Substitutions in a nanobody against a DUF2383 domain-containing protein

The target is a DUF2383 domain-containing protein from unclassified Thermoplasmatales: MTTLDNSIVFKHVLDALIDISSRKTTLGHAVSTMNHIIKQLEDKYDFLKHVEVNDTRFIEQDESVSVMRDLNNIKSNRLGDALYDIIRTMNIALGKDAGYFFIKELKNNLQDNYITSFEDMGLDLGLMQLEHEIKELTKKIQK

The starting nanobody, numbered sequentially along its chain: QVQLQESGGGLVQPGGSLRLSCAASGTGRFLVYMGWYRQAPGKERELVASIVLSFFTNYAESVEGRFTISRDNVKNTLYLQMNSLKPEDTAMYYCRDEETDSWGQGTQVTVSS

Computed backbone of the complex, before any changes:
Amino acid sequence: MTTLDNSIVFKHVLDALIDISSRKTTLGHAVSTMNHIIKQLEDKYDFLKHVEVNDTRFIEQDESVSVMRDLNNIKSNRLGDALYDIIRTMNIALGKDAGYFFIKELKNNLQDNYITSFEDMGLDLGLMQLEHEIKELTKKIQK
Amino acid sequence: QVQLQESGGGLVQPGGSLRLSCAASGTGRFLVYMGWYRQAPGKERELVASIVLSFFTNYAESVEGRFTISRDNVKNTLYLQMNSLKPEDTAMYYCRDEETDSWGQGTQVTVSS
């Protein structure tokens, strides 16, 4: 069983979120949205100050997301809580149509590479997608 | 279980202003998607404004340009700044957590000469 550093897992999840969002919008919009989310969540999750999101079109960098190894010192369940809030906020920001299968697309993008890390974080992408679908069905019934 | 408490309603003359507040409690999760609704006597409850975090906003046409939704993410407090109030803005105003469909008890706004 391969154990990955939490900072690597965190970075890869954010990379996947930007990738999926950029295909539904633009790279600039995806990066801007993620940056706003990270900055506003810093008030609750101080460790997010160690995460940077940059638009690589205007900076000579290979990657949009940089994560310091200091995140490896944060408890897995707190990292999971932050990822949960980031994922659902990106999903909400995409709107009803573009966001309907966003979490499923994220899960498919990441495949089974992080199952143990996600269990430790208390993060269940399949359940998150199911909960979203149930909420949307409930809204249609209540019309 | 989210608990929502509105405040700031009252009686105001046409053209006046009020600022509504909604304090959220009873949850450890960050509330990211919230809204203000209103219900006038004999009418259905309608969306007034909604917000994602502190910047993705949406407004009903009838209030756009006059009302401003905002929030304090640290305090989990939602605000509605209502300017240039008209008699047709008279209603019970409700705060809602859009993700859990939780409602506050409401605060009355009355605009009369």

All structures and outcomes described here are computed predictions, not experimental measurements.

1. The G28H/L31W/E99L variant is predicted to bind less avidly than the reference, which is the best design so far and initially the starting nanobody. It cannot be placed reliably on the target. In the reference, CDR1 residues G28 and L31 only graze target K44 and R88, respectively, while E99 in CDR3 forms a salt bridge with target R88 and rests against I92. Either the lost charge or the added bulk could be responsible.

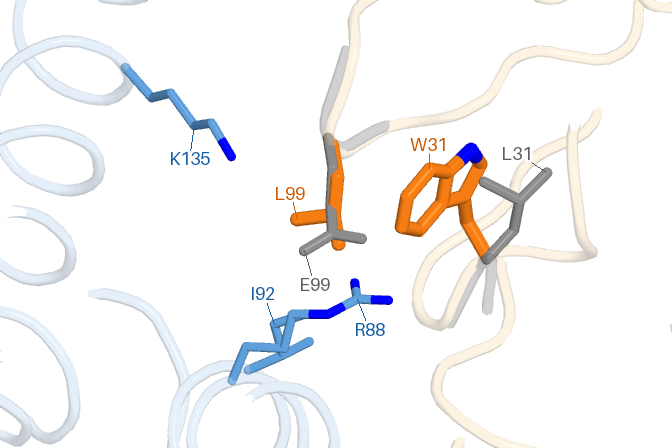
E99L and L31W overlaid on the reference pose, with old side chains in gray, new ones in orange and target R88, I92 and K135 in blue. Here and below, any dashes link polar atoms that lie close in one sampled model; the discussion ignores those that don't recur across predictions.

2. If F30Y/L31T/L53W is tested, it should come out behind the reference. Binder F30 lies against target L41 and K44 and hydrogen-bonds through its backbone to R88, which binder L31 brushes. In CDR2, L53 nestles among target I37, Q40 and T89. The variant has no dependable pose; tryptophan may overfill the leucine's site, but its effect cannot be separated from the others.

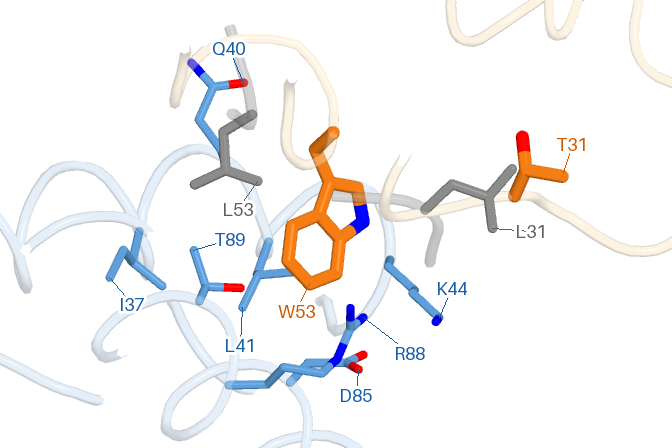
L53W and L31T, with target residues including I37, Q40, R88 and T89.

3. Carrying R29Y/V52F/S54Q, the modelled complex appears less stable than the reference. Originally, binder R29 leans on target Y84, V52 touches target I92, and the S54 backbone hydrogen-bonds to target Q40. Enlarging two nearby CDR2 residues could crowd that loop, although the variant's placement is too uncertain to tell.

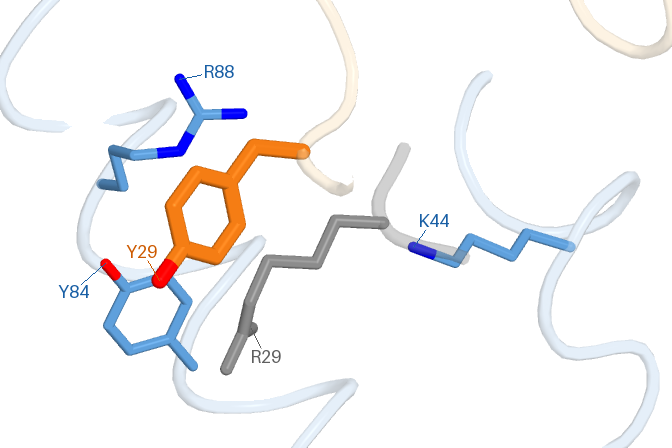
R29Y, with target K44, Y84 and R88.

4. Judged against the reference, L53N confers diminished predicted binding. Leucine's contacts with target I37, Q40 and T89 give way to an ill-defined interface. Asparagine is branched and not much smaller, but it is polar, which suggests that this site depends on a hydrophobic side chain.

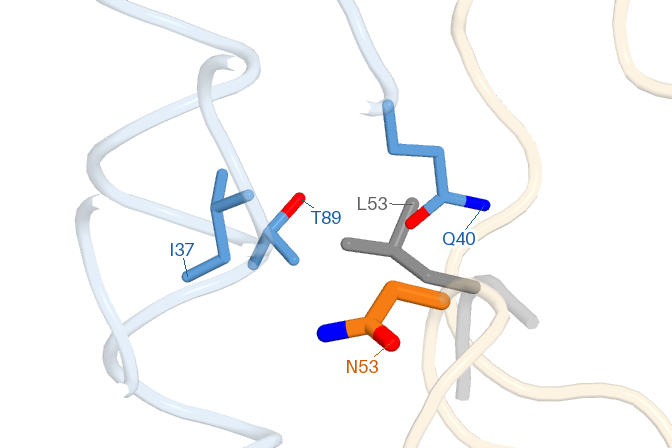
L53N, with target I37, Q40 and T89.

5. The V32Y variant is expected to bind less avidly than the reference. This CDR1 valine sits against target R88 and I92, and with tyrosine no convincing arrangement emerges. A space that suits a compact aliphatic group probably cannot accommodate a long ring tipped with a hydroxyl.

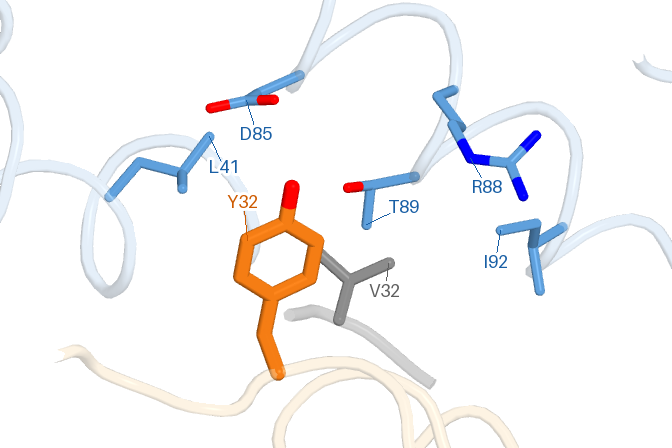
V32Y, with target L41, D85, R88, T89 and I92.

6. If V52H is tested, it should fall behind the reference. Valine makes a nonpolar contact with target I92, whereas the histidine variant has no trustworthy placement. Histidine is larger and more polar. Phenylalanine here was also part of a losing combination, so the position may prefer a small aliphatic residue.

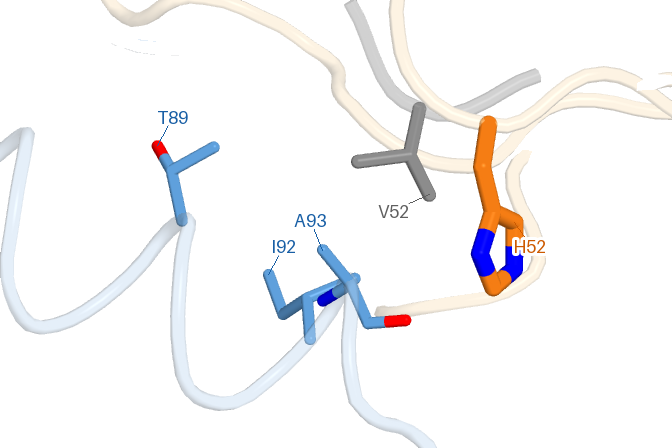
V52H, with target T89, I92 and A93.

7. With E99N, the computed complex appears less stable than the reference. Glutamate pairs with the positive charge of target R88 and also touches I92. Asparagine, shorter and neutral, cannot form that salt bridge, and the pose becomes uncertain. Charge pairing therefore seems important, consistent with the setback for the variant containing E99L.

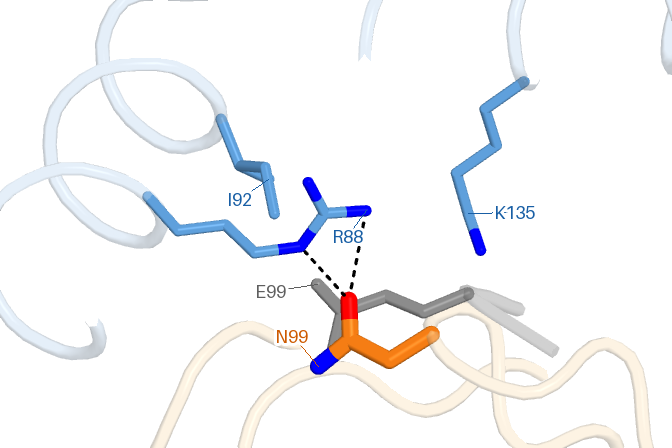
E99N, with target R88, I92 and K135.

8. Relative to the reference, L53K is predicted to weaken binding. No reliable arrangement replaces leucine's fit among target I37, Q40 and T89. Lysine has a hydrocarbon stem, but burying its charged tip is costly. Together with the asparagine and tryptophan variants, this points to a need for a medium-sized, nonpolar side chain.

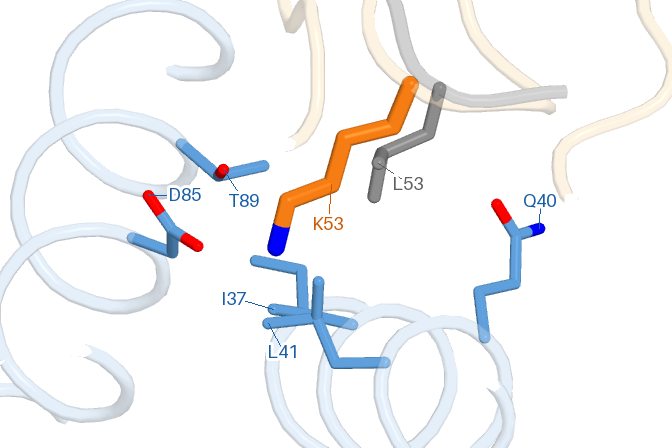
L53K overlaid on the reference pose, with target I37, Q40, L41, D85 and T89.

9. The R29Q/F30T/Y33I variant is expected to bind about as well as the reference. Binder Q29 gives up the contact with target Y84, and T30 merely brushes target R88, losing the backbone hydrogen bond and the packing against L41 and K44. Binder I33 meets target I92 as tyrosine did. The contacts do not explain why these losses are tolerated. The starting nanobody remains the reference.

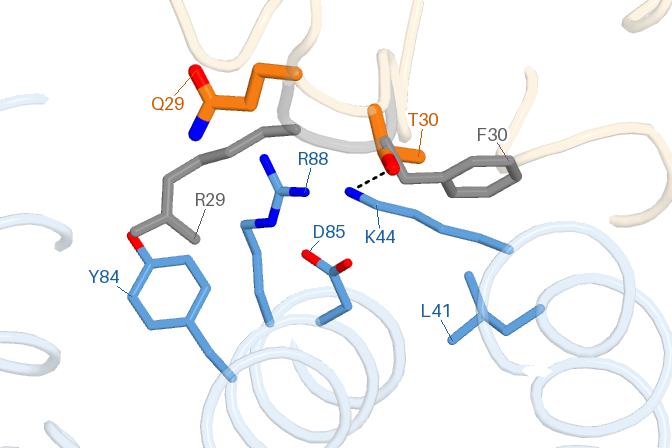
F30T and R29Q, with target L41, K44, Y84, D85 and R88.

10. If F30N is tested, it should trail the reference. The ring that lay against target L41 and K44 is gone, and the nanobody's position can no longer be assigned with confidence. Yet threonine was tolerated in the previous variant, so losing the ring is an incomplete explanation. Asparagine may suit this loop poorly, or threonine's companion substitutions may have compensated.

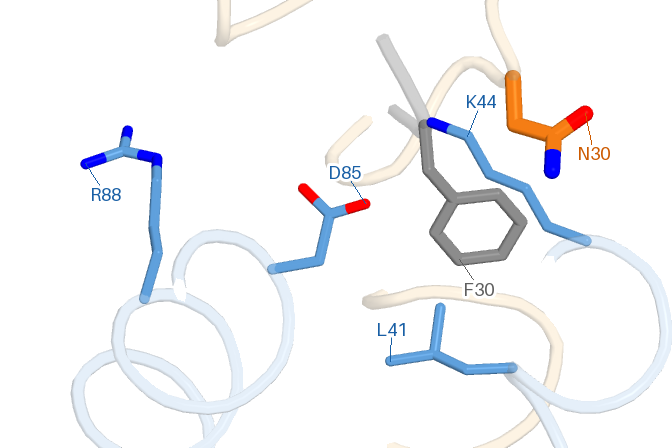
F30N, with target L41, K44, D85 and R88.

11. Carrying V32Q, the predicted complex looks less stable than the reference. Valine's packing against target R88 and I92 is replaced by no well-defined binding mode. Glutamine, like tyrosine, is longer than valine and ends in a polar group, so both results suggest a preference for a compact, nonpolar residue.

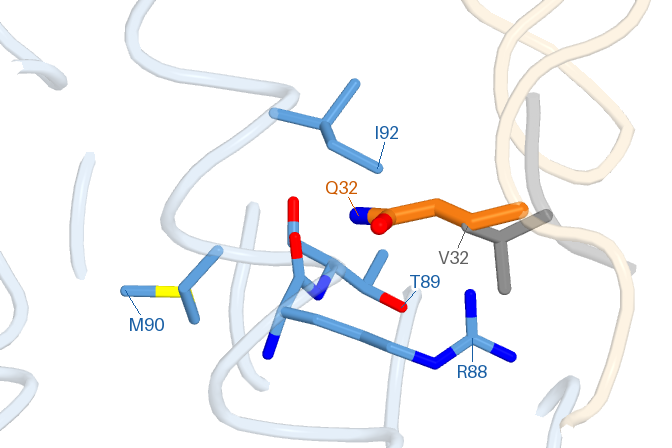
V32Q overlaid on the reference pose, with target R88, T89, M90 and I92.

12. Judged against the reference, D101F confers improved predicted binding. The CDR3 aspartate has no persistent partner on the target, whereas phenylalanine reaches target T138, K139 and Q142. Although these residues are polar, their methyl and methylene groups offer surface for a ring, and this added packing probably explains the gain. The D101F variant becomes the reference.

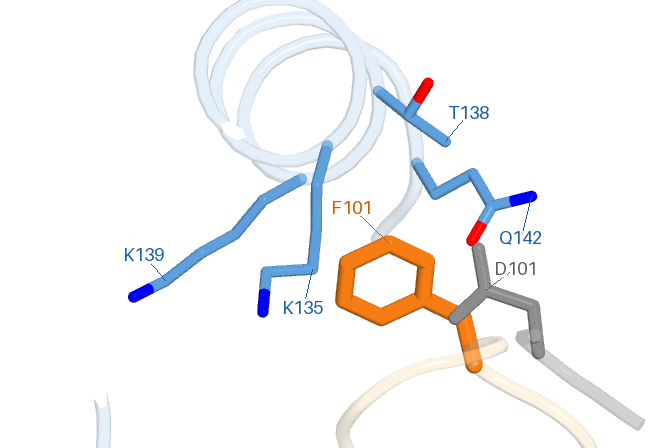
D101F, with target K135, T138, K139 and Q142.

13. The S54G variant is predicted to bind about as avidly as the new reference. There, binder S54 hydrogen-bonds to target Q40, and glycine keeps a bond to the same residue through its backbone. The serine side chain seems dispensable because the main chain can do the job. The reference is unchanged.

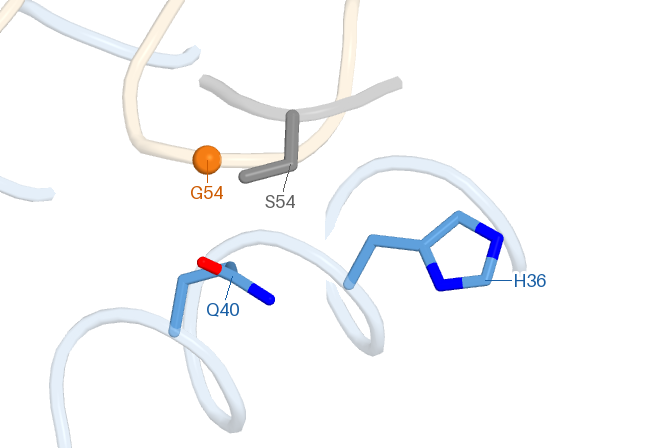
S54G, with target H36 and Q40.

14. If F30Y is tested, it should come out level with the reference. In the D101F background, binder F30 rests against target L41. Tyrosine keeps that contact, adds target K44 and makes a backbone hydrogen bond to R88, but binder V32 loses a contact with target T89. These changes may cancel, and the substitution is not kept.

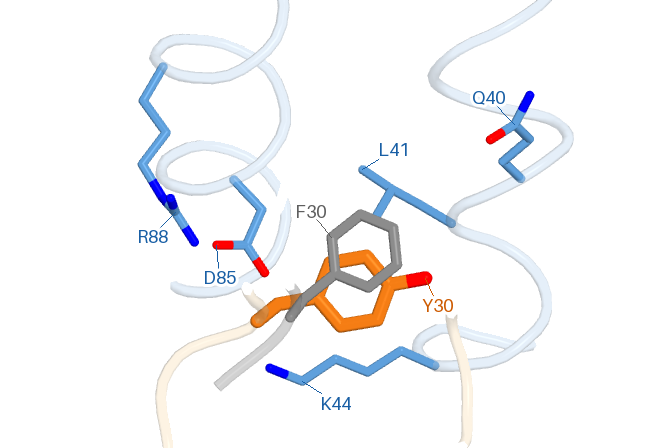
F30Y, with target Q40, L41, K44, D85 and R88.

15. Carrying F30L/Y33H/S54G, the modelled complex appears more stable than the reference. Binder L30 trades target L41 for D85 and forms a backbone hydrogen bond to R88. Binder H33 still touches target I92, and G54 bonds to target Q40 through its backbone. Elsewhere, binder R29 regains target Y84, while E99 loses a salt bridge that the reference makes with target K135. Since S54G alone was neutral, a resettled CDR1 is a plausible cause, but no single substitution can be credited. All three pass into the reference.

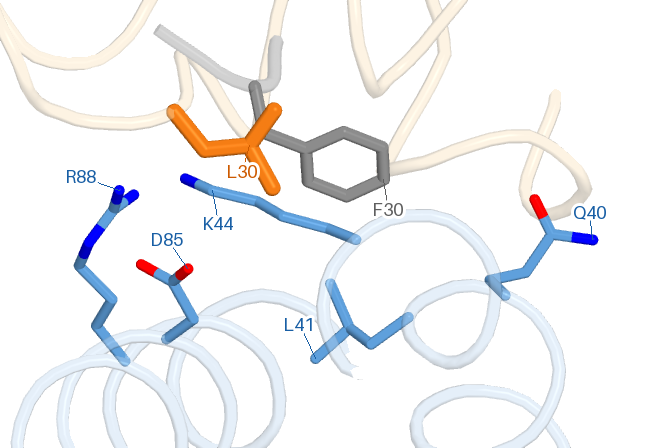
F30L, with target Q40, L41, K44, D85 and R88.

16. Compared with that reference, F56L confers greatly improved predicted binding. The CDR2 phenylalanine contacts target T33 and A93, while leucine retains only A93. The contacts alone do not account for so large a gain, though a smaller hydrophobic residue might let the loop seat more comfortably. F56L is kept.

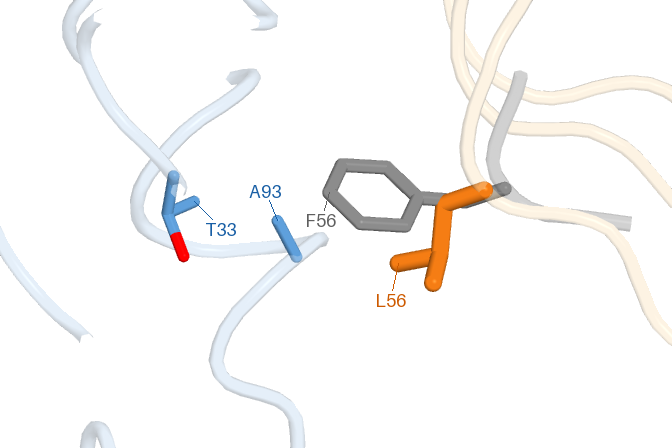
F56L, with target T33 and A93.

The best design overall carries F30L/Y33H/S54G/F56L/D101F, has a confidently modelled interface and is predicted to bind far better than the starting nanobody: QVQLQESGGGLVQPGGSLRLSCAASGTGRLLVHMGWYRQAPGKERELVASIVLGFLTNYAESVEGRFTISRDNVKNTLYLQMNSLKPEDTAMYYCRDEETFSWGQGTQVTVSS

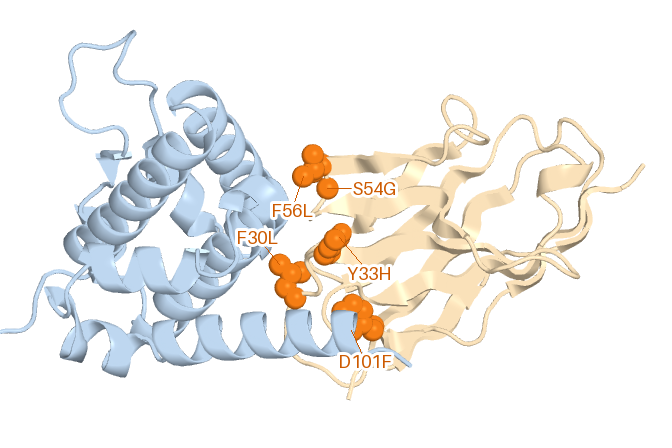
The final complex, with the target in pale blue, the binder in pale orange and side chains that differ from the start as orange spheres.

Against this largely helical site, the predictions favor closely fitted hydrophobic side chains supported by a charge pair. Binder V32 and V52 appear best left compact and nonpolar against target R88 and I92, respectively. Leucine suits binder position 53, where it finally meets target I37, Q40, L41 and T89, and glutamate suits position 99, where it pairs with target R88. The individually supported gains are phenylalanine at binder position 101, which ends up against target K135, T138 and K139, and leucine at position 56, beside target A93.

Target Q40 is a hub in the final model, hydrogen-bonding to the binder's G54 backbone and framework N73. Binder F55 covers target H36, I37 and Q40, and framework V74 touches target D43, though no alternatives were tried at 55, 73 or 74. Binder positions 29, 30, 33 and 54 seem more permissive, with R29, L30, H33 and G54 the best combination seen. The predictions argue against larger or more polar residues at 32 and 52, polar or charged ones at 53, asparagine at 30, and removing the negative charge at 99.